# Fitting a minibinder to the helices and strand of a MaoC family dehydratase

A tryptophan, with a phenylalanine right beside it, puts a broad aromatic surface on one helix of this target, a MaoC family dehydratase from Bacillales. The site also takes in smaller helical side chains and a strand whose backbone is available for hydrogen bonding.

The target's sequence is: MTKTKEVDVGTRFEDFTFRLEAGKIKELAQAIGDDNPDYLTGKKLPPTIATVIDFWGGGESYGKLLDLDLEKVLHGGQKYEYILPLYAGDDISVSTEVVDIQSKKGMDFYTVQRTYKNQKGEVAIKGYATIIERG

The starting design, an 88-residue minibinder, is: GSENYKAEETKDGNILISFIDQNGEPDSVIISKEDYEKIKDRAKPIKIQRGYIELPEDGKYYFKATIFYDENGNPIMMILKPAKKKLN

Folding the sequences together gives this model.
């Protein structure tokens, strides 16, 4: 078994695209109980939009993407950095890369970076997921 | 300003942010020094919102969200940490 040889720091996965539709944004705002009228009218996007892109655009869970033993996978958290605003109707391109792998106390810690670009190719969001495979 | 927060360096070199959330409850989050540098240089005052996010496909993962906003209400950073499902 050579999992570490197949996934290393710098490993990239297939890019995907996602279109930000106004109806989906409204559903997301309602699902998290955020009643900011700018979100409901589509004037602004809720900060949680990046998790929607991850679920609907990515296809596979992080554990599956990293080819981990799914029974041992824990999701350690996520961080999103907002650089440029995104709007309903934008086409978002997402790249995915492993940027750190740490082994400690019999567990492996993967940091997976996603870079979210608008249709002009500008980076709007950077996301970092911490995925743990227990021993 | 409705935001109150305090930033303190931890022994591990991270930053403990202590704040009052939008419901008037005291809370905190630990972030890296590098992340704090990205937040502290944005517009003042910085607003901090607490939230919870449930992943719809699995139902297995619940996150406690900390959301930092600039003075115009634009998000700067969102940090999700694992949490147990909140009652009510």
């Amino acid at each position: 078994m050579t999992k570490t040889k197949e996934v290393d720091v710098g490993t990239r996965f297939e890019d995907f695209t996602f279109r930000l539709e106004a109806g989906k944004i409204k559903e997301l705002a309602q699902a998290i109980g955020d009643d900011n009228p700018d979100y409901l009218t589509g004037k602004k996007l809720p900060p949680t939009i990046a998790t929607v892109i991850d679920f609907w655009g990515g296809g596979e869970s992080y554990g599956k993407l990293l080819d981990l033993d799914l029974e041992k996978v824990l999701h350690g958290g996520q961080k999103y950095e907002y650089i440029l605003p995104l709007y309903a109707g934008d086409d978002i391109s997402v790249s995915t890369e492993v940027v750190d792998i740490q082994s400690k106390k019999g567990m492996d810690f993967y940091t997976v970076q996603r870079t979210y670009k608008n249709q002009k190719g500008e980076v709007a969001i950077k996301g970092y997921a911490t995925i743990i495979e227990r021993g | 300003g409705s935001e109150n927060y305090k930033a303190e360096e931890t022994k591990d070199g991270n930053i403990l942010i202590s704040f009052i959330d939008q419901n008037g409850e005291p809370d905190s989050v630990i972030i890296s020094k590098e992340d704090y540098e990205k937040i502290k240089d944005r517009a003042k005052p910085i607003k901090i919102q607490r939230g919870y996010i449930e992943l719809p496909e699995d139902g297995k993962y619940y996150f406690k969200a900390t959301i930092f906003y600039d003075e115009n209400g634009n998000p700067i950073m969102m940090i999700l940490k694992p949490a147990k499902k909140k009652l009510n």

At the outset, the binder's sixth strand pairs with the target's strand, with backbone hydrogen bonds from Ile76, Met78 and Leu80 to target Tyr82, Tyr80 and Gln78, respectively. Binder Asp35 and Lys38 form salt bridges with target Lys79 and Glu81. Every structure here is predicted, and every outcome is computed from those models rather than measured. Each mutant is built on the current lead and compared with it.

## The fourth strand and the target's helices

The first mutant changes binder arginine 50 to tyrosine, and the modelled interaction gets stronger. Arg50, on the fourth strand, has no steady contact, and the tyrosine only grazes target Ile32, so the benefit is probably indirect. Nearby, binder Gln49 gains a hydrogen bond to the backbone of Ile32, Tyr52 settles against target Ala31, and Ile53 meets target Thr51. Binder Tyr61 and Phe63 leave target His75, and Pro56 leaves target Phe55. This mutant becomes the current lead.

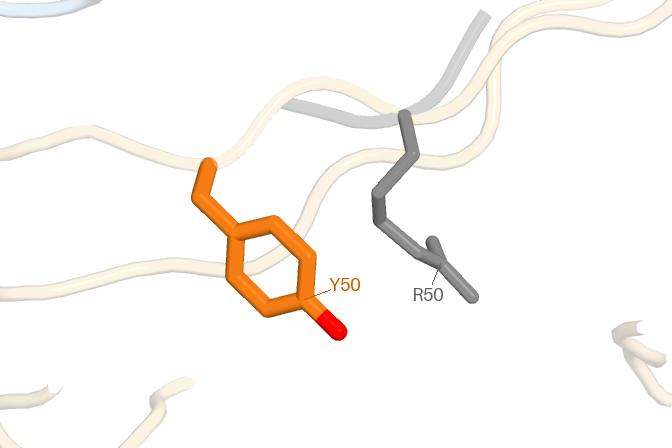
Arginine 50 to tyrosine, with the old binder overlaid on the new pose, the old side chain gray and the new one orange; target residues, blue in these close-ups, are too distant to appear here. Dashes in these pictures mark polar contacts in a single prediction; the text goes by what most predictions agree on, which may be fewer bonds.

Changing glutamate 54 to lysine along with lysine 84 to proline also comes out ahead in the prediction. Binder position 54 keeps its backbone hydrogen bond to target Trp56, but now forms a salt bridge with target Glu27 as well. Binder Tyr52 gains a backbone hydrogen bond with Ala31, while Lys81 loses its bond to target Gly76. Position 84, in a loop, has no steady contact either way. The charge pairing is the likelier explanation, though neither edit is tested alone. Both join Tyr50 in the current lead.

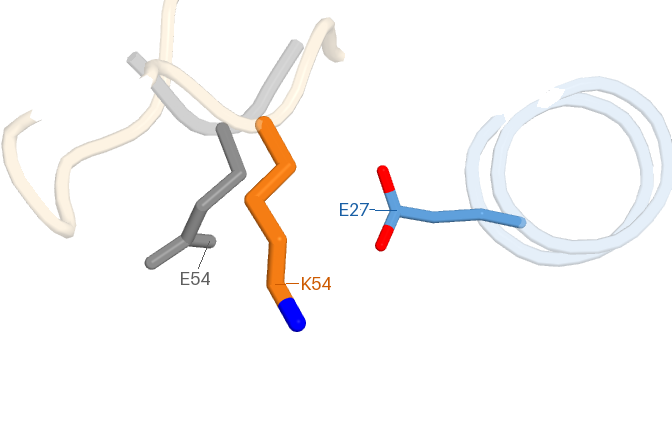
Glutamate 54 to lysine, shown with target Glu27.

With leucine 55 to arginine and isoleucine 76 to valine, the predicted effect is strongly negative. The arginine still lies against target Phe55, and the valine keeps the backbone bond to target Tyr82. However, binder Ile53 trades target Val52 and Phe55 for Thr48, and Tyr52 loses its packing on Ala31. A charged group may unsettle this hydrophobic patch, but the valine could share the blame. Neither edit is kept.

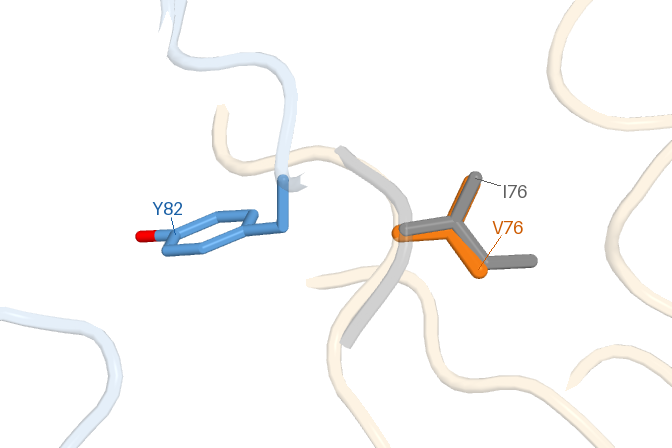
Isoleucine 76 to valine, beside target Tyr82.

## The aromatic rings of the fifth strand

Phenylalanine 63 to tryptophan, paired with leucine 80 to alanine, ranks lower than the current lead. The larger ring touches target Ile32 and Thr48 just as the old one does, and the alanine preserves the backbone bond to target Gln78. What disappears is the pair of hydrogen bonds from binder Gln49 and Tyr52 to the backbone of target Ile32 and Ala31. Extra bulk could be nudging the fourth strand away, although the shortened side chain at 80 may also matter.

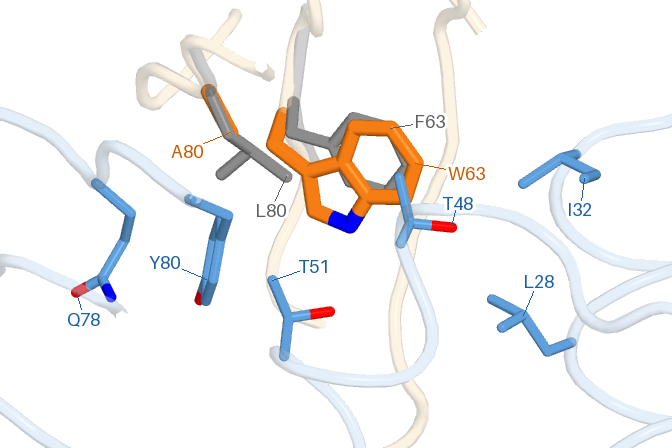
Phenylalanine 63 to tryptophan and leucine 80 to alanine, among target Leu28, Ile32, Thr48, Thr51, Gln78 and Tyr80.

On its own, phenylalanine 63 to tyrosine makes the modelled interaction much weaker. The ring leaves Ile32 and Thr48 to lie against target His75 and hydrogen bond with it, and the whole binder shifts. New contacts, including one from binder Arg42 to the backbone of target Tyr82, come at the cost of the Gln49 and Tyr52 hydrogen bonds. The lead's snug, largely nonpolar spot seems to suit a plain phenyl ring, with little room for even one added hydroxyl.

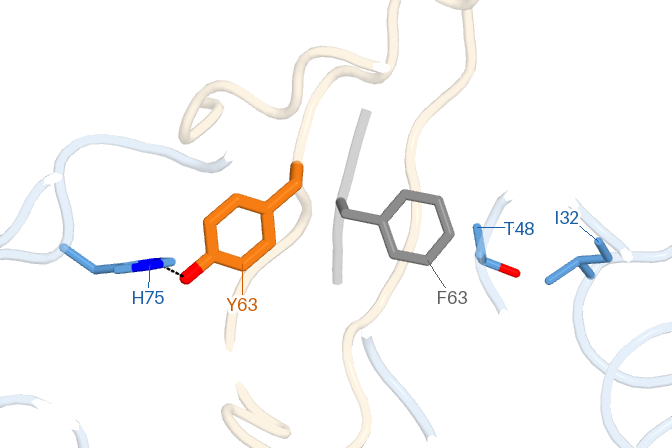
Phenylalanine 63 to tyrosine, with target Ile32, Thr48 and His75.

The opposite swap on the same strand, tyrosine 61 to phenylalanine, leaves the predicted interaction about the same. Both rings rest on target Phe55, suggesting that the hydroxyl contributes little here. The current lead keeps its tyrosine.

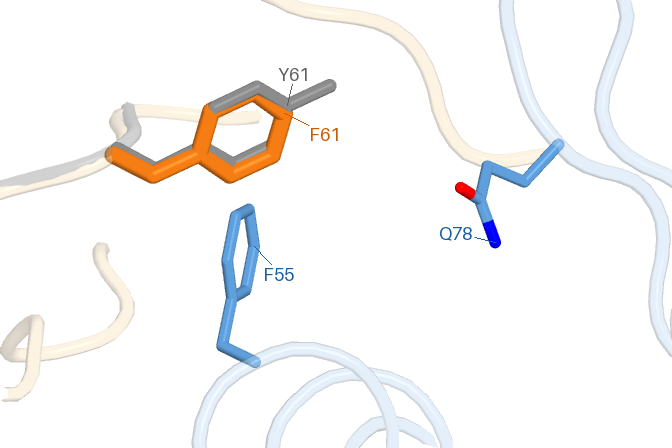
Tyrosine 61 to phenylalanine, near target Phe55 and Gln78.

## Side chains facing Glu27, Lys79 and Ala31 of the target

Lysine 54 to arginine ranks level with the current lead. The salt bridge to Glu27 and the backbone bond to Trp56 both survive. Arginine adds packing against Trp56 but also brings its charge close to target Lys24, and the two effects may cancel. Either basic residue appears to serve, and lysine stays.

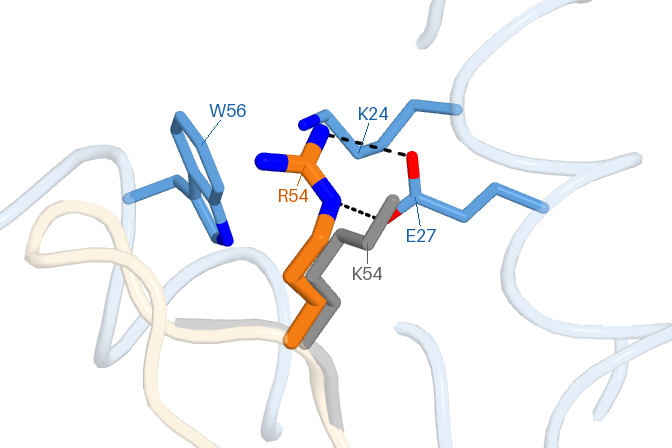
Lysine 54 to arginine, with target Lys24, Glu27 and Trp56.

For isoleucine 79 to leucine, on the binder's sixth strand, the computed effect is neutral. Each isomer leans on target Lys79, whose long hydrocarbon stem offers a surface to nonpolar neighbors. The position of the branch seems unimportant, and the edit is not carried forward.

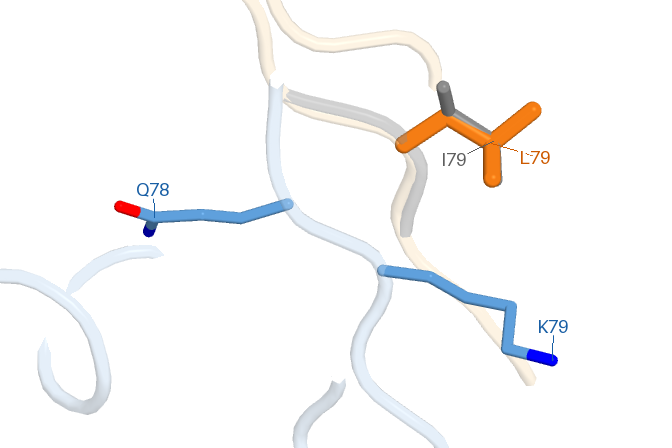
Isoleucine 79 to leucine, alongside target Gln78 and Lys79.

Tyrosine 52 to histidine likewise makes no real difference in the prediction. Histidine retains the packing and backbone pairing with target Ala31 and adds another hydrogen bond to that residue's backbone. A new bond need not bring a net gain, since polar groups give up bonds to water to form it. Tyr52 remains.

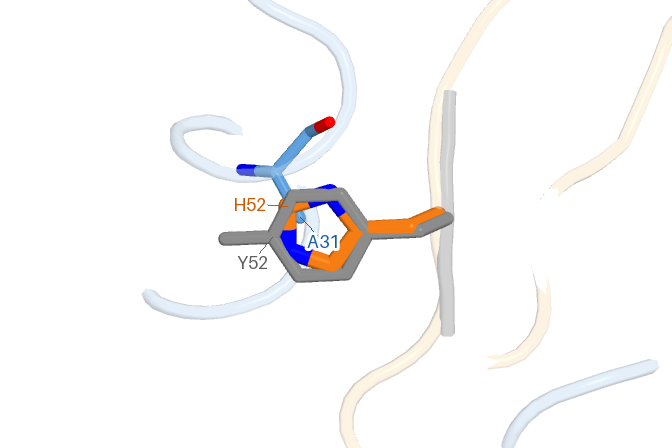
Tyrosine 52 to histidine, next to target Ala31.

## The Trp56 patch and the paired strands

The mutant combining tyrosine 52 to leucine with proline 56 to phenylalanine comes out far behind in the prediction. Leucine holds none of the tyrosine's contacts with Ala31. In the loop after the fourth strand, binder Pro56 normally sits on target Trp56, whereas the phenylalanine goes to target Val73 and His75. The pose shifts, and binder Gln49 loses Ile32. Either edit could be responsible, as one removes a ring from the strand and the other a backbone restraint from the loop.

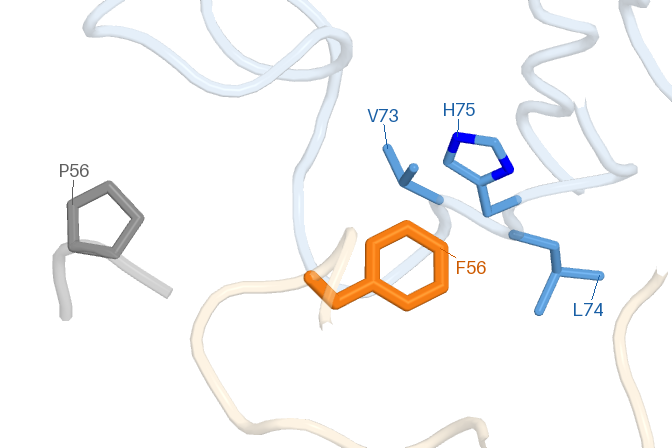
Proline 56 to phenylalanine, with the old binder overlaid on the new pose and target Val73, Leu74 and His75 drawn.

Methionine 77 to phenylalanine plus methionine 78 to lysine is computed to be highly unfavorable. On the sixth strand, the new ring spreads from target Lys79 onto Tyr80 and Glu81. The lysine keeps the methionine's contacts with target Pro47, Thr48, Tyr80 and Tyr82, adding hydrogen bonds to Tyr82 and the Pro47 backbone, while binder Gln49 loses its bond to Ile32. Those additions may not repay the cost of placing a charge in a largely nonpolar pocket, though the ring's own effect is unknown.

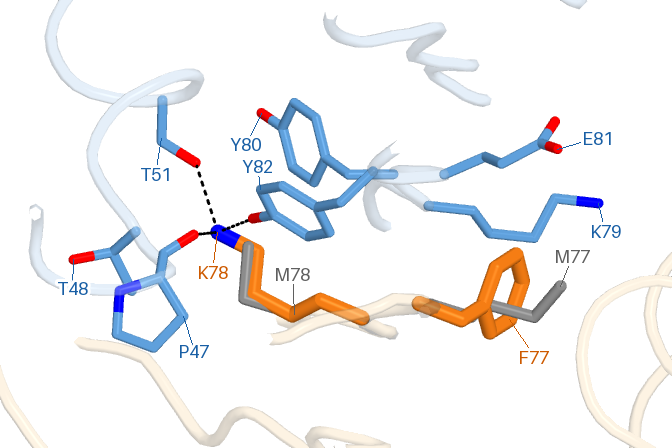
Methionine 77 to phenylalanine and methionine 78 to lysine, with target Pro47, Thr48, Thr51 and Lys79 through Tyr82.

When isoleucine 53 to threonine accompanies leucine 80 to arginine, the design ranks far lower. Binder Ile53 spans target Thr51, Val52 and Phe55, but the smaller, more polar threonine merely brushes Thr51. The arginine adds packing and a hydrogen bond with target Gln78, yet the Gln49 and Tyr52 hydrogen bonds go, as does the packing of Lys54 on Glu27. Lost hydrophobic coverage is a plausible cause, without clearing the arginine.

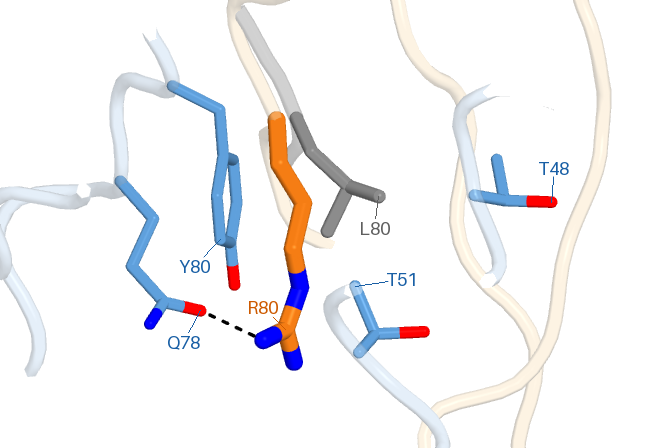
Leucine 80 to arginine, near target Thr48, Thr51, Gln78 and Tyr80.

Bringing together lysine 54 to arginine and tyrosine 61 to phenylalanine leaves the modelled interaction essentially unchanged. As in the single mutants, arginine pairs with Glu27 and touches Trp56 while sitting near Lys24, and the ring stays on Phe55. Combining them reveals no hidden benefit, so the current lead stands.

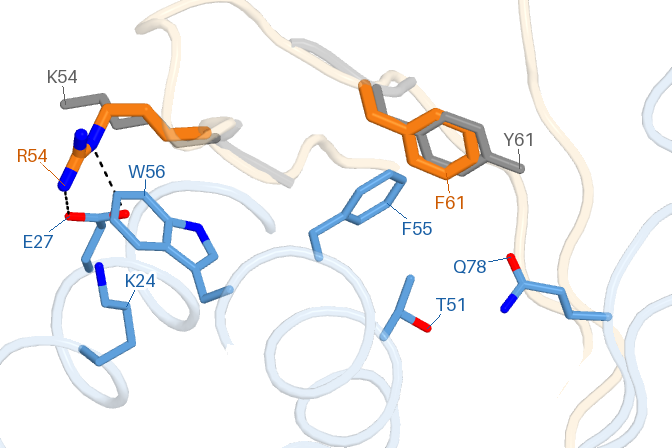
Lysine 54 to arginine and tyrosine 61 to phenylalanine, with target Lys24, Glu27, Phe55 and Trp56 among the residues drawn.

## From target Ile32 to the binder's loop

Glycine 51 to phenylalanine has a large negative effect in the prediction. The binder's glycine lies just within reach of target Ala31 and Ile32. The ring packs against Ile32 and Thr48, but Gln49 and Tyr52 lose their hydrogen bonds, and binder Leu55 and Tyr61 pick up target His75. Having no side chain probably lets the fourth strand approach the helix closely enough to bond with its backbone.

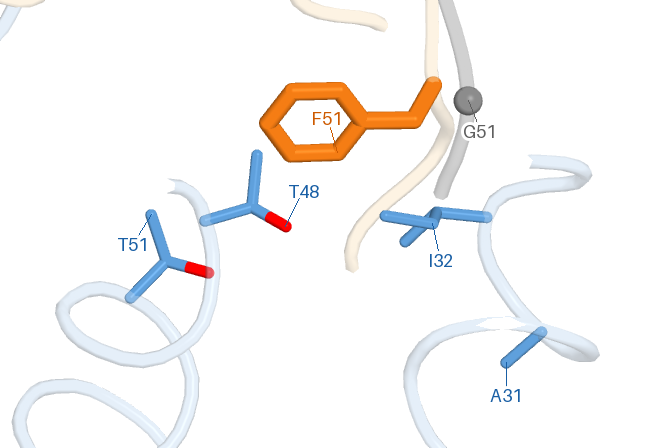
Glycine 51 to phenylalanine, among target Ala31, Ile32, Thr48 and Thr51.

Next door, tyrosine 50 to phenylalanine is computed to be neutral. Either ring makes only glancing contact with Ile32, so the advantage over the original arginine apparently does not depend on the hydroxyl. The current lead retains Tyr50.

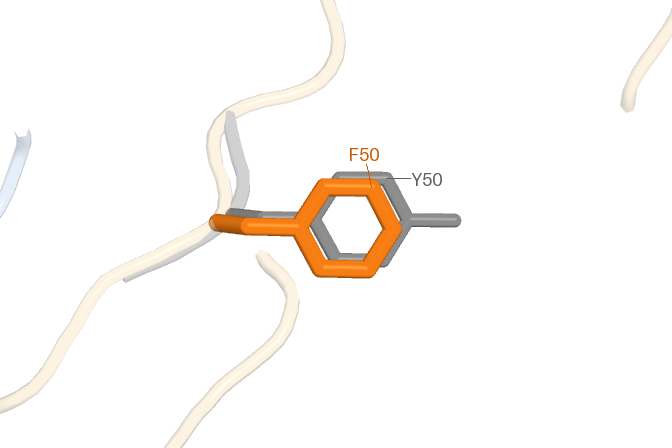
Tyrosine 50 to phenylalanine, with no target residue near enough to draw.

The modelled interaction gets far weaker with lysine 54 to alanine and proline 56 to phenylalanine. Alanine cannot form the Glu27 salt bridge, and the backbone bond to Trp56 vanishes too. The phenylalanine lands on target Tyr62 as the binder shifts, breaking the Gln49 and Tyr52 hydrogen bonds. Both links to Trp56 are gone, and the two edits' shares cannot be separated.

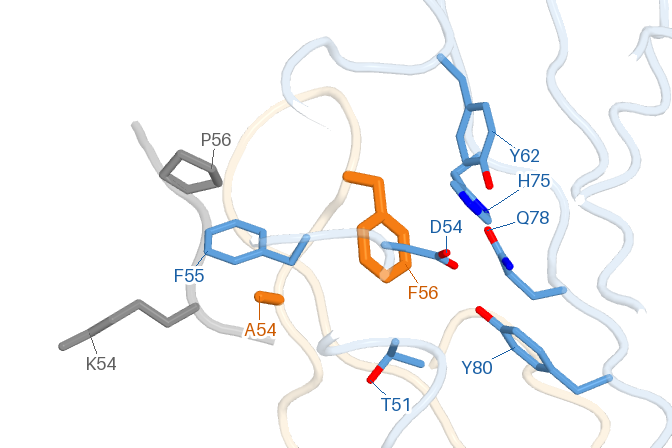
Lysine 54 to alanine and proline 56 to phenylalanine, with the old binder overlaid on the new pose and target Phe55, Tyr62 and His75 among the residues drawn.

Isoleucine 53 to leucine, together with proline 56 to phenylalanine, also falls far behind in the prediction. Leucine scarcely reaches Thr51 and drops Val52 and Phe55, while the phenylalanine finds no steady partner. The pose moves, and the Gln49 and Tyr52 hydrogen bonds again break. All three mutants carrying binder Phe56 shift and rank far lower, which casts suspicion on that edit, although it never appears alone.

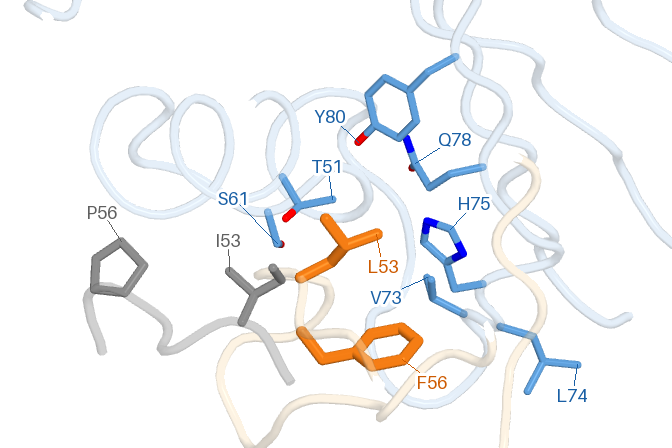
Isoleucine 53 to leucine and proline 56 to phenylalanine, with the old binder overlaid on the new pose and target Thr51, Val73 and His75 among the residues drawn.

## What this target wants from a binder

The best design carries arginine 50 to tyrosine, glutamate 54 to lysine and lysine 84 to proline. It ranks far higher than the start, with a confidently predicted interface.

Its sequence is: GSENYKAEETKDGNILISFIDQNGEPDSVIISKEDYEKIKDRAKPIKIQYGYIKLPEDGKYYFKATIFYDENGNPIMMILKPAPKKLN

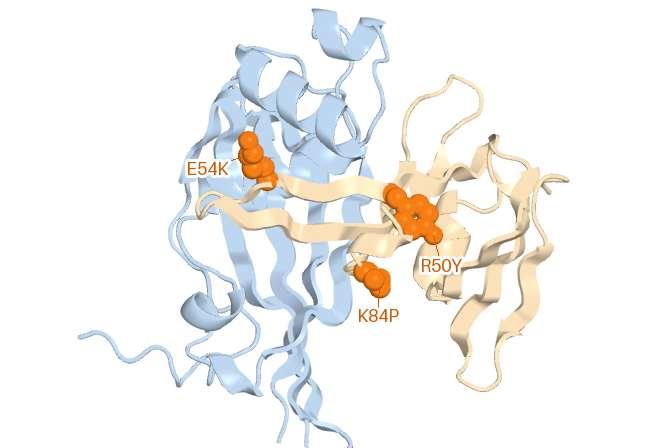
The final complex, with the target pale blue, the binder pale orange and the side chains that differ from the start as orange spheres.

The predictions favor a binder that holds the target's strand and helices at once. On the strand, binder positions 76, 78 and 80 supply backbone hydrogen bonds, uncharged Met78 sits among target Pro47, Thr48, Tyr80 and Tyr82, and Asp35 and Lys38 complement target Lys79 and Glu81.

Against the helices, the favored binder has Gln49 and Tyr52 bonded to the backbone of target Ile32 and Ala31, with glycine at 51 and phenylalanine at 63. Paired edits suggest keeping hydrophobic Ile53 and Leu55 on target Phe55, Pro56 on target Trp56, and a positive charge at 54 facing target Glu27. There is latitude for tyrosine or phenylalanine at 50 and 61, histidine at 52, arginine at 54 and leucine at 79.

The models argue against bulk at 51 or a hydroxyl at 63 and, less directly, against charge at 55 or 78 and a large ring at 56. Above all, they disfavor gaining local contacts at the expense of the hydrogen bonds to Ala31 and Ile32, at least one of which is lost in nearly every lower-ranked mutant.